Reshaping a minibinder for an O-methyltransferase

A phenylalanine on a helix of the target, an O-methyltransferase from Acrobeloides nanus, sits among hydrophobic side chains from the sheet of a 63-residue minibinder. Beside it, the binder's third strand pairs with target strands on both sides. All structures here are predictions, and every effect on binding is computed from them rather than measured.

Target sequence: MLSAPEILQFGKNFIQFIGAKRVLDIGTFTGSSALAWALAVPSDGEVISMDVQHETLNAIGKQIIDKRPEISKKIKFELRPATETLDNLIEKGEAGKFDFAFIDADKINYPIYYTKSMELLRPGGVIFVDNALWHGKVVTEPDGDDDTRAIAKCNDLISNDPASTNVTVNERT

Starting binder: RKYLRIHVVLEDDNGKKKSEDMRIERSDDEDDDSFFMDFNVVLQKNTKANGLDRLSVDKEFED

In silico complex, binder last:
């Protein structure tokens, strides 16, 4: 396997750094993030990967993941709206029982994904929220379109949340 | 430039620190000597014992 995207490399290191075992993967897409988290968590770890469609996962990520039982046993792929999966976890009493969350899905729901992830995370848990600046639009055109508005709203929730502290990681050469 | 070193520090409200150096390769999706990252790292503070309160991330290029 060649180099993974930088955010996935960093996330794998961060998962190990905080000793994460249970991971929320909001947005499955190809399955590459779920795979990255599964590689990083211990053998008894768990990745819950959420998406409303599995066409891309089945075409790409499952071809790799399904060949490795030691990895695939750690991943639960949930084919339903992520809000349903997150709500079911909360209803089951899993609040505060997750260690790491990754948000890279439909931008409209980022505020909801953030809020529910914070509820499910333990103290000391970490969320990676993809697309912080969104091509700079959250600064230059915060009301330009629905996706930009939702990302900007999520950024405001994070910055105003007394239970959180954050760092924006932005790097271009 | 083949690597980006990222130094991460978690600090509790008593000033006790835990840190790690992480090395990130350029992704295969780039044809030039570039790195691309645009995300928030959010820490849920521990307001009880071991009150993790602060997160810092410092970046440095390596050859």
């Amino acid at each position: 396997m060649l180099s993974a995207p930088e955010i996935l490399q960093f996330g794998k290191n961060f998962i190990q750094f905080i000793g994460a075992k249970r991971v929320l993967d909001i947005g499955t897409f190809t399955g590459s993030s779920a795979l990255a988290w599964a590689l990083a968590v211990p053998s008894d770890g768990e990745v819950i990967s959420m998406d409303v469609q599995h066409e891309t996962l089945n075409a790409i990520g499952k071809q790799i993941i399904d060949k490795r039982p030691e990895i695939s046993k750690k991943i639960k792929f949930e084919l339903r709206p992520a809000t349903e999966t997150l709500d079911n976890l909360i209803e089951k009493g899993e609040a505060g029982k997750f260690d790491f969350a990754f948000i890279d899905a439909d931008k409209i729901n980022y505020p909801i994904y953030y809020t529910k992830s914070m509820e499910l995370l333990r103290p000391g848990g970490v969320i990676f929220v993809d697309n912080a600046l969104w091509h700079g639009k959250v600064v230059t055109e915060p009301d330009g379109d629905d996706d930009t508005r939702a990302i900007a709203k999520c950024n405001d929730l994070i910055s105003n949340d007394p239970a959180s502290t954050n760092v924006t990681v932005n790097e271009r050469t | 430039r083949k690597y980006l070193r990222i130094h991460v520090v978690l600090e509790d409200d008593n000033g006790k620190k835990k840190s790690e150096d992480m090395r990130i390769e350029r992704s295969d999706d780039e044809d030039d000597d570039s790195f691309f990252m645009d995300f928030n790292v959010v820490l849920q503070k521990n307001t009880k014992a071991n009150g993790l309160d602060r997160l810092s991330v410092d970046k440095e290029f390596e050859d």

Each step alters the parent, the best design so far. Changed residues are the binder's, and the residues they touch are the target's.

Does glutamate in place of Asp28 and Asp38, with tyrosine in place of Phe35 and glutamine in place of Met37, damage the interface? Asp28 is peripheral, but on the third strand Phe35 and Met37 touch target Glu6, and Asp38 hydrogen-bonds to the backbone of Ala132, Leu133 and Trp134.

Yes, binding likely suffers. Glu38 loses those side-chain bonds, perhaps being too long for the loop, while Gln37 leaves Glu6 and Tyr35 moves to His135. Any of these could contribute.

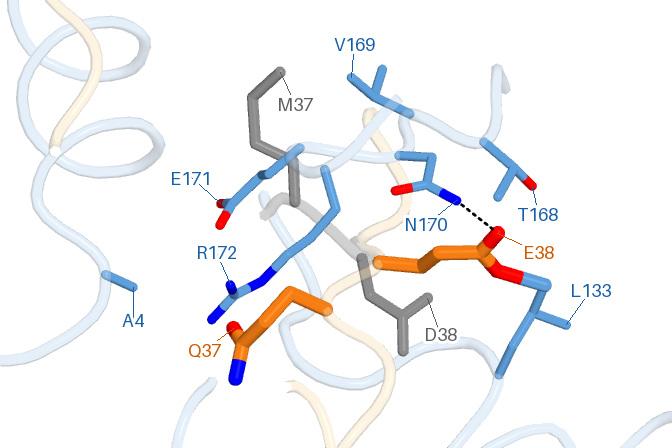
Glutamate in place of Asp38 and glutamine in place of Met37, with old side chains gray, new ones orange, and target residues including Leu133 and Glu171 blue. Here and below, any dashes link polar atoms that lie close in one sampled model; the text counts only contacts that most of the models share.

What is the verdict on tyrosine in place of Phe36, which rests on target Arg172, and aspartate in place of Gln44, which hydrogen-bonds to the backbone of Met118?

Detrimental, by prediction. Tyr36 keeps its contact, but Asp44 loses the Met118 bond, plausibly because it is shorter and lacks an amide to donate one.

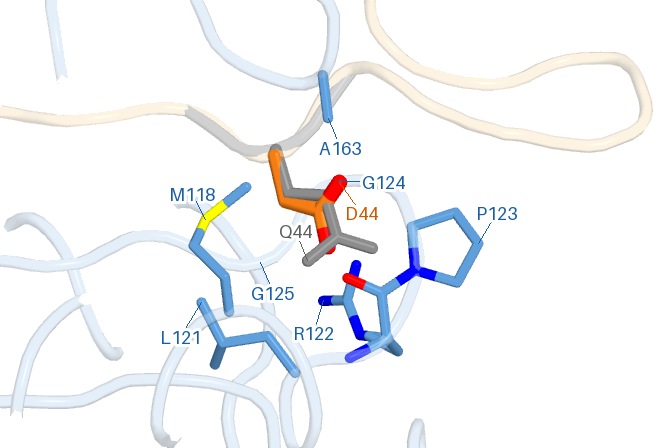
Aspartate in place of Gln44, near target Met118, Gly124 and Gly125.

Would phenylalanine in place of Leu10 and tyrosine in place of Phe35 hurt binding? Leu10, on the first strand, meets target Phe17, and Phe35 meets Glu6 and Thr173.

Yes, the pair is predicted to hurt. The new phenylalanine also reaches Phe14 and Ile18, while Tyr35 shifts to Asn170, Glu171 and Arg172. That shift may outweigh the added packing.

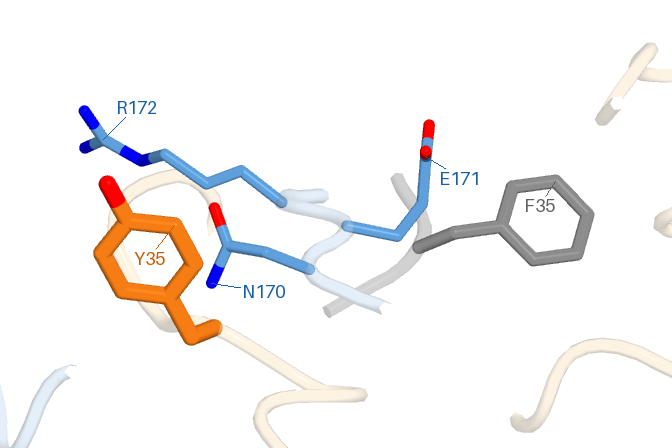
Tyrosine in place of Phe35, near target Asn170, Glu171 and Arg172, with the parent laid onto the new pose.

Is arginine in place of Lys18, with leucine in place of Met37, likely to harm the interaction? Lys18, on the second strand, bonds to the backbone of target Phe17, and Met37 lies against Glu6, Val169 and Glu171.

No, it should help, and this design becomes the parent. Both new residues keep the old contacts, which leaves the gain largely unexplained, though binder Asp38 adds a backbone bond with target Val169. Leucine may fill the space with less flexibility to lose.

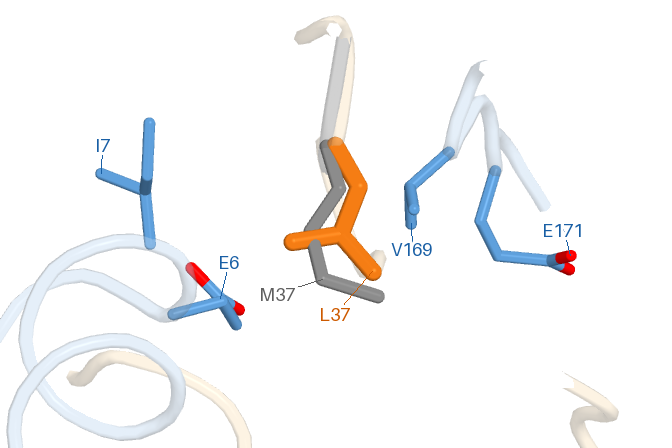
Leucine in place of Met37, near target Glu6, Ile7, Val169 and Glu171.

Should I worry about tyrosine in place of Phe35, tryptophan in place of Phe36, histidine in place of Leu37 and proline in place of Phe61? The old residues all lie along the target's end, from Val169 to Thr173.

Yes, binding is predicted to worsen. Trp36 stays on Arg172, but His37 trades its packing and strand pairing for a bond to Asp130, Tyr35 moves to His135, and Pro61 makes no lasting contact. This end of the sheet probably sits less securely.

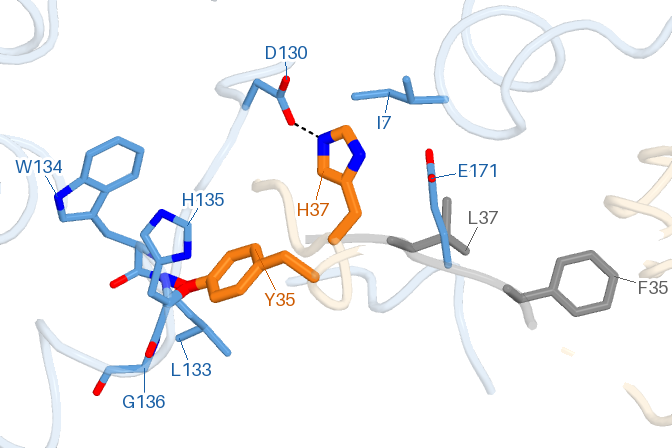
Histidine in place of Leu37 and tyrosine in place of Phe35, near target Asp130 and His135.

With valine in place of Ser27 and methionine in place of Leu55, does the design bind less well than the parent? Ser27's loop backbone bonds to target Glu6, and Leu55, on the fourth strand, touches Phe14 and Val167.

Yes, less well in the model. Val27 keeps the bond and adds Pro5, while Met55 exchanges Phe14 for Asn166, possibly a poorer partner for a hydrophobic side chain.

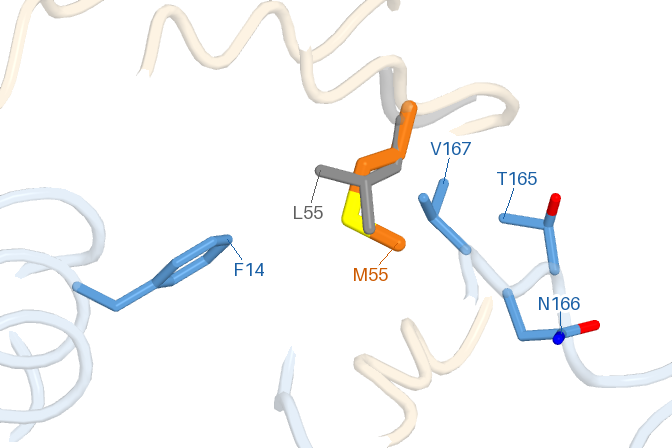
Methionine in place of Leu55, near target Phe14, Asn166 and Val167.

Is the interface damaged by histidine in place of Leu37, threonine in place of Val41 and Gln44, and tyrosine in place of Lys59? Leu37 and Lys59 touch target Glu171, Val41 nestles against Phe14 and Phe128, and Gln44 bonds to the backbone of Met118, Leu121 and Arg122.

Yes, binding likely suffers greatly. The binder cannot be placed reliably, so its contacts are unknown. Putting polar groups at two hydrophobic positions is a plausible cause.

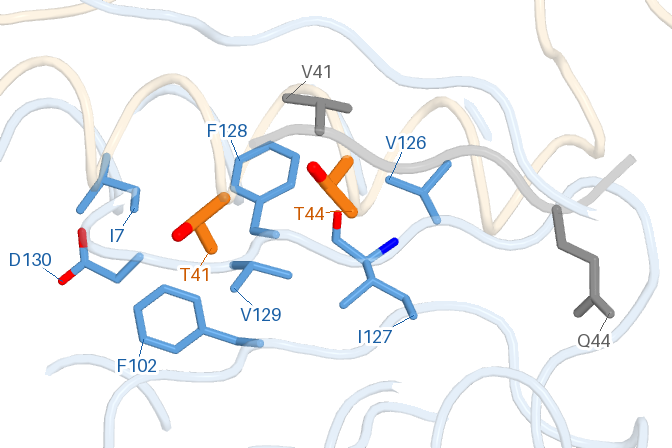
Threonine in place of Gln44 and Val41, laid onto the parent's pose, with target Val126, Ile127 and Phe128.

What is the verdict on valine in place of Asp28, phenylalanine in place of Asp38, histidine in place of Asn40 and tyrosine in place of Phe61? Asp28 touches target Leu2, Asp38 holds the Ala132 loop, Asn40 bonds to Asn155 and Thr168, and Phe61 meets Glu171 and Thr173.

Strongly detrimental, as computed. His40 keeps its bonds and Tyr61 gains one to Glu171, but Val28 disengages and Phe38 cannot make aspartate's side-chain bonds. Extra packing seems a poor substitute for them.

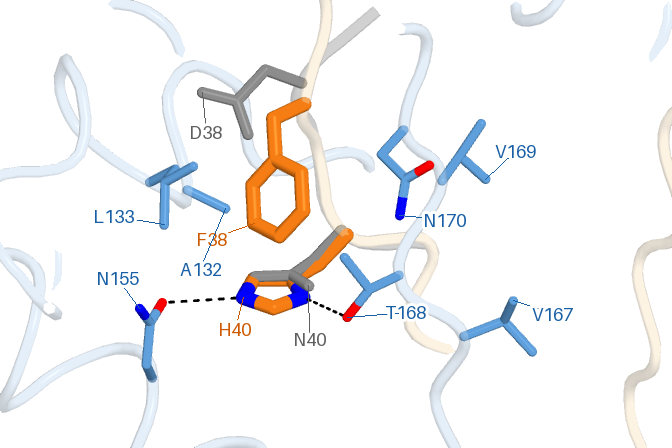
Phenylalanine in place of Asp38 and histidine in place of Asn40, near target Ala132, Leu133 and Asn155.

Would asparagine in place of Arg26, lysine in place of Phe36, leucine in place of Val42 and glutamine in place of Asn46 hurt? Arg26 only grazes the target, while the others rest on Arg172, Ile158 and Pro123, respectively.

Yes, they are predicted to hurt badly, and no dependable complex emerges. Leucine may fit the paired strand less well than valine, but there are no contacts to confirm this.

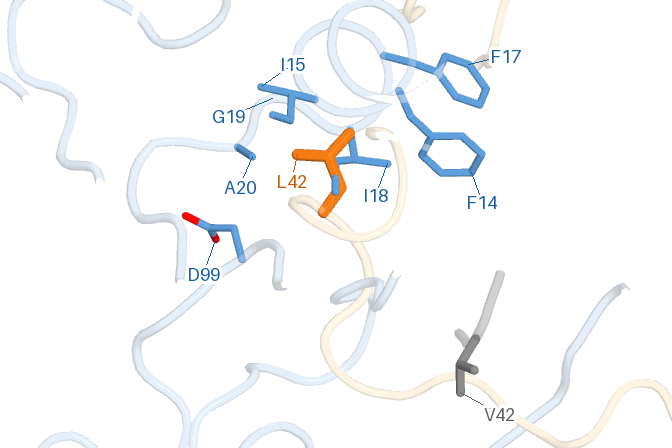
Leucine in place of Val42, laid onto the parent's pose, with target Phe14, Phe17 and Ile18.

Are histidine in place of Ser34, valine in place of Phe36 and Phe39, and isoleucine in place of Val57 likely to do harm? Ser34 brushes target Thr173, Phe36 meets Arg172, Phe39 sits among Ile7, Phe10, Phe128, Asp130 and Val169, and Val57 touches Val167.

No, they should help, and all pass into the new parent. Val39 still packs against Ile7, Phe10 and Phe128, Ile57 adds Val169, and His34 settles on Thr173, though Val36 hardly touches anything. Beta-branched residues favor strands and may steady the sheet, but no single change can take the credit.

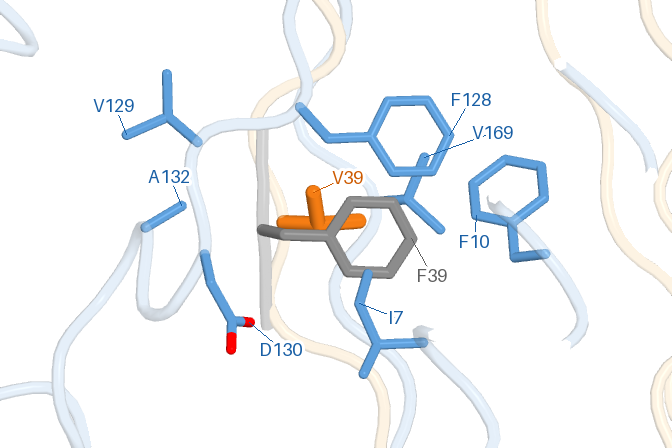
Valine in place of Phe39, near target Ile7, Phe10 and Phe128.

Should I be concerned about glutamate in place of Ile24 and Lys45, serine in place of Leu37 and glutamine in place of Leu43? Ile24 and Leu37 cover target Glu6 and Phe10, while Leu43 and Lys45 lie against Thr165.

Yes, predicted binding worsens sharply, with no trustworthy placement. Stripping hydrophobic cover from the helix, and adding negative charge near target Glu6, could be responsible.

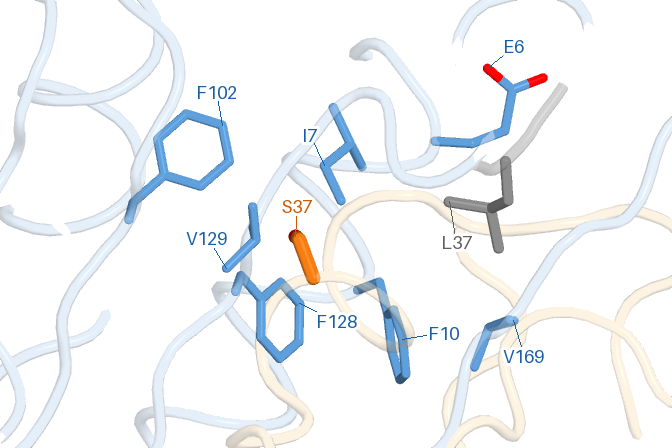
Serine in place of Leu37, laid onto the parent's pose, with target Glu6, Ile7 and Phe10.

Is binding weaker with leucine in place of Ser19, methionine in place of Leu37, isoleucine in place of Val41 and serine in place of Gln44? Ser19 skims target Phe17, Leu37 and Val41 meet Phe10, and Gln44 bonds to Met118, Leu121 and Arg122.

Yes, it is expected to be much weaker. Leu19 stays marginal, and Met37 and Ile41 keep their packing partners. Ser44 loses glutamine's side-chain bonds, probably for lack of reach, though crowding by Ile41 could also matter.

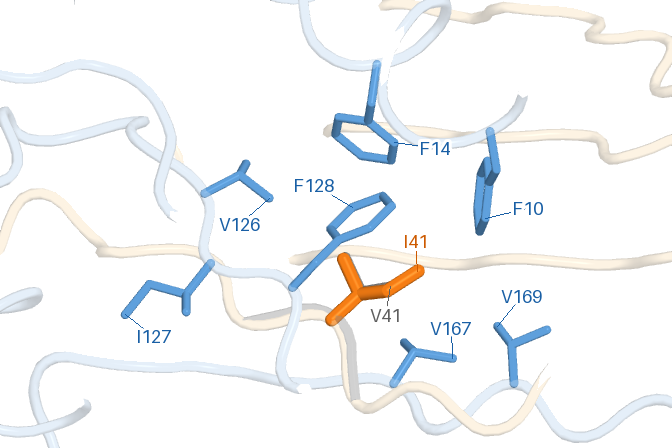
Isoleucine in place of Val41, near target Phe10, Phe14 and Phe128.

Do phenylalanine in place of Val8, glutamate in place of Leu10, methionine in place of Glu20 and tyrosine in place of Gln44 damage the interface? The first three positions surround target Phe17, and Gln44 holds the backbone around Leu121.

Yes, binding likely suffers severely. Phe8 and Met20 extend their packing, but Glu10 nearly loses Phe17, and Tyr44 packs without glutamine's side-chain bonds. Those missing bonds and a charge beside the aromatic patch are both suspects.

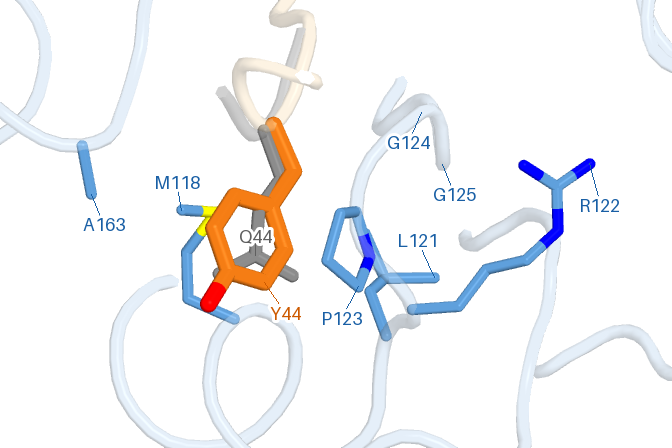
Tyrosine in place of Gln44, near target Met118, Leu121, Arg122 and Pro123.

What is the verdict on asparagine in place of Glu25, tyrosine in place of His34 and Leu55, and histidine in place of Val36? Glu25's backbone bonds to target Gln9, His34 touches Thr173, Leu55 touches Val167, and Val36 is scarcely engaged.

Very detrimental in the prediction. Asn25 keeps its bond, Tyr34 moves to Glu171 and Arg172, and His36's backbone bonds to Glu6. Tyr55 all but leaves Val167, suggesting that a ring fits poorly there.

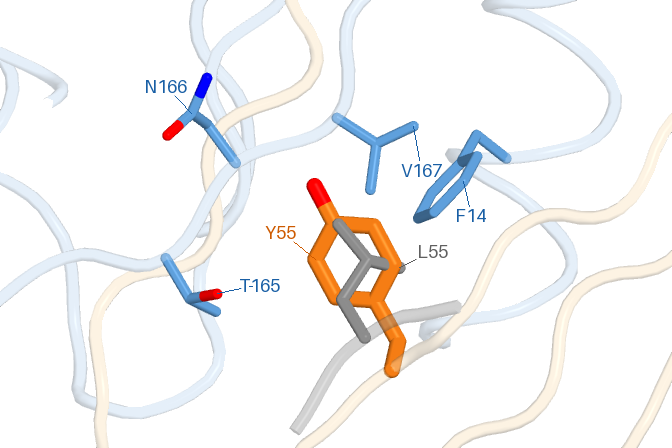
Tyrosine in place of Leu55, near target Thr165, Asn166 and Val167.

Would phenylalanine in place of Ile57 and leucine in place of Phe61 loosen the binder's hold? On the fourth strand, Ile57 covers target Val167 and Val169, and Phe61 covers Glu171 and Thr173.

Yes, they are predicted to. Phe57 additionally reaches Phe10 and Phe14, but binder Leu61 and Lys59 both stop packing against target Glu171. The loss at the strand's end may exceed the gain.

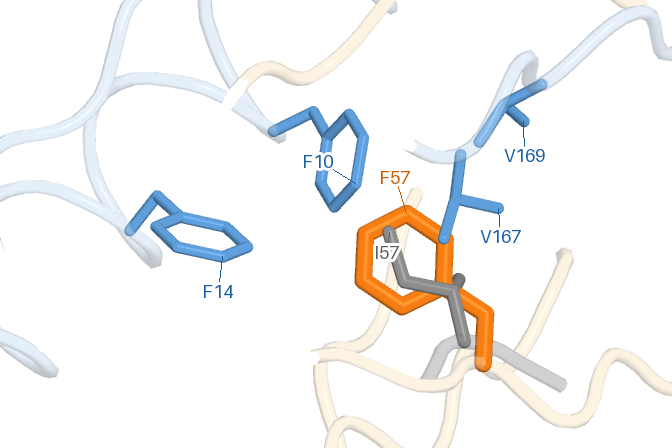
Phenylalanine in place of Ile57, near target Phe10, Phe14, Val167 and Val169.

Should I worry about phenylalanine in place of Leu10, glutamate in place of Asp33, asparagine in place of Thr47 and histidine in place of Leu55? Asp33 grazes target Thr173, and the others touch Phe17, Ala163 and Val167, respectively.

Yes, modelled binding is far worse. The phenylalanine keeps Phe17 and adds Val167, but the other new residues make no persistent contact. Binder Glu30 also approaches target Glu6, so repulsion may compound the lost packing.

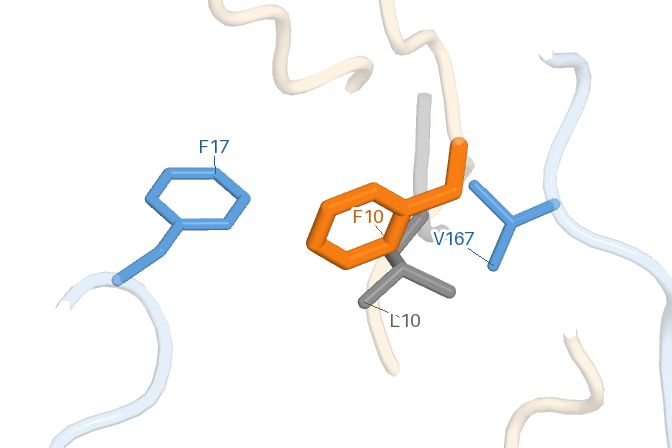
Phenylalanine in place of Leu10, near target Phe17 and Val167, with the parent laid onto the new pose.

Which design comes out best? It is the one carrying Arg18, His34, Val36, Leu37, Val39 and Ile57, which has a confidently modelled interface and is predicted to bind far better than the start.

Final binder: RKYLRIHVVLEDDNGKKRSEDMRIERSDDEDDDHFVLDVNVVLQKNTKANGLDRLSIDKEFED

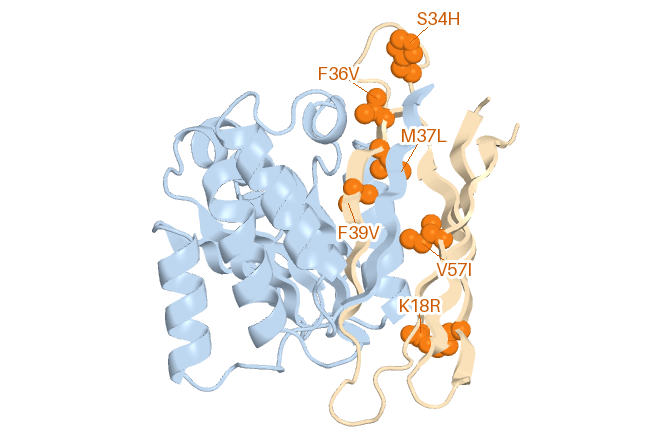
The final complex, with the target pale blue, the binder pale orange and side chains that differ from the start as orange spheres.

What does this target want from a binder? The predictions favor a strand, roughly binder positions 35 to 44, whose backbone pairs with the target on both sides. It does best with compact hydrophobic residues, Leu37, Val39 and Val41, facing the patch formed by target Ile7, Phe10, Phe14 and Phe128, and with Val42 against target Ile158. Binder Asp38 and Gln44 appear to have the length and chemistry needed to hydrogen-bond to the target's backbone near either end. Around this strand, aliphatic side chains at binder positions 8, 10, 22 and 24 cover the helix, and Leu55 and Ile57 cover target Val167.

Because the changes come in groups, the cautions are inferences. The predictions disfavor polar residues on the hydrophobic face, replacements for Asp38 or Gln44, tyrosine at binder position 35, and aromatic rings at 10, 55 or 57, even where a ring touches more of the target.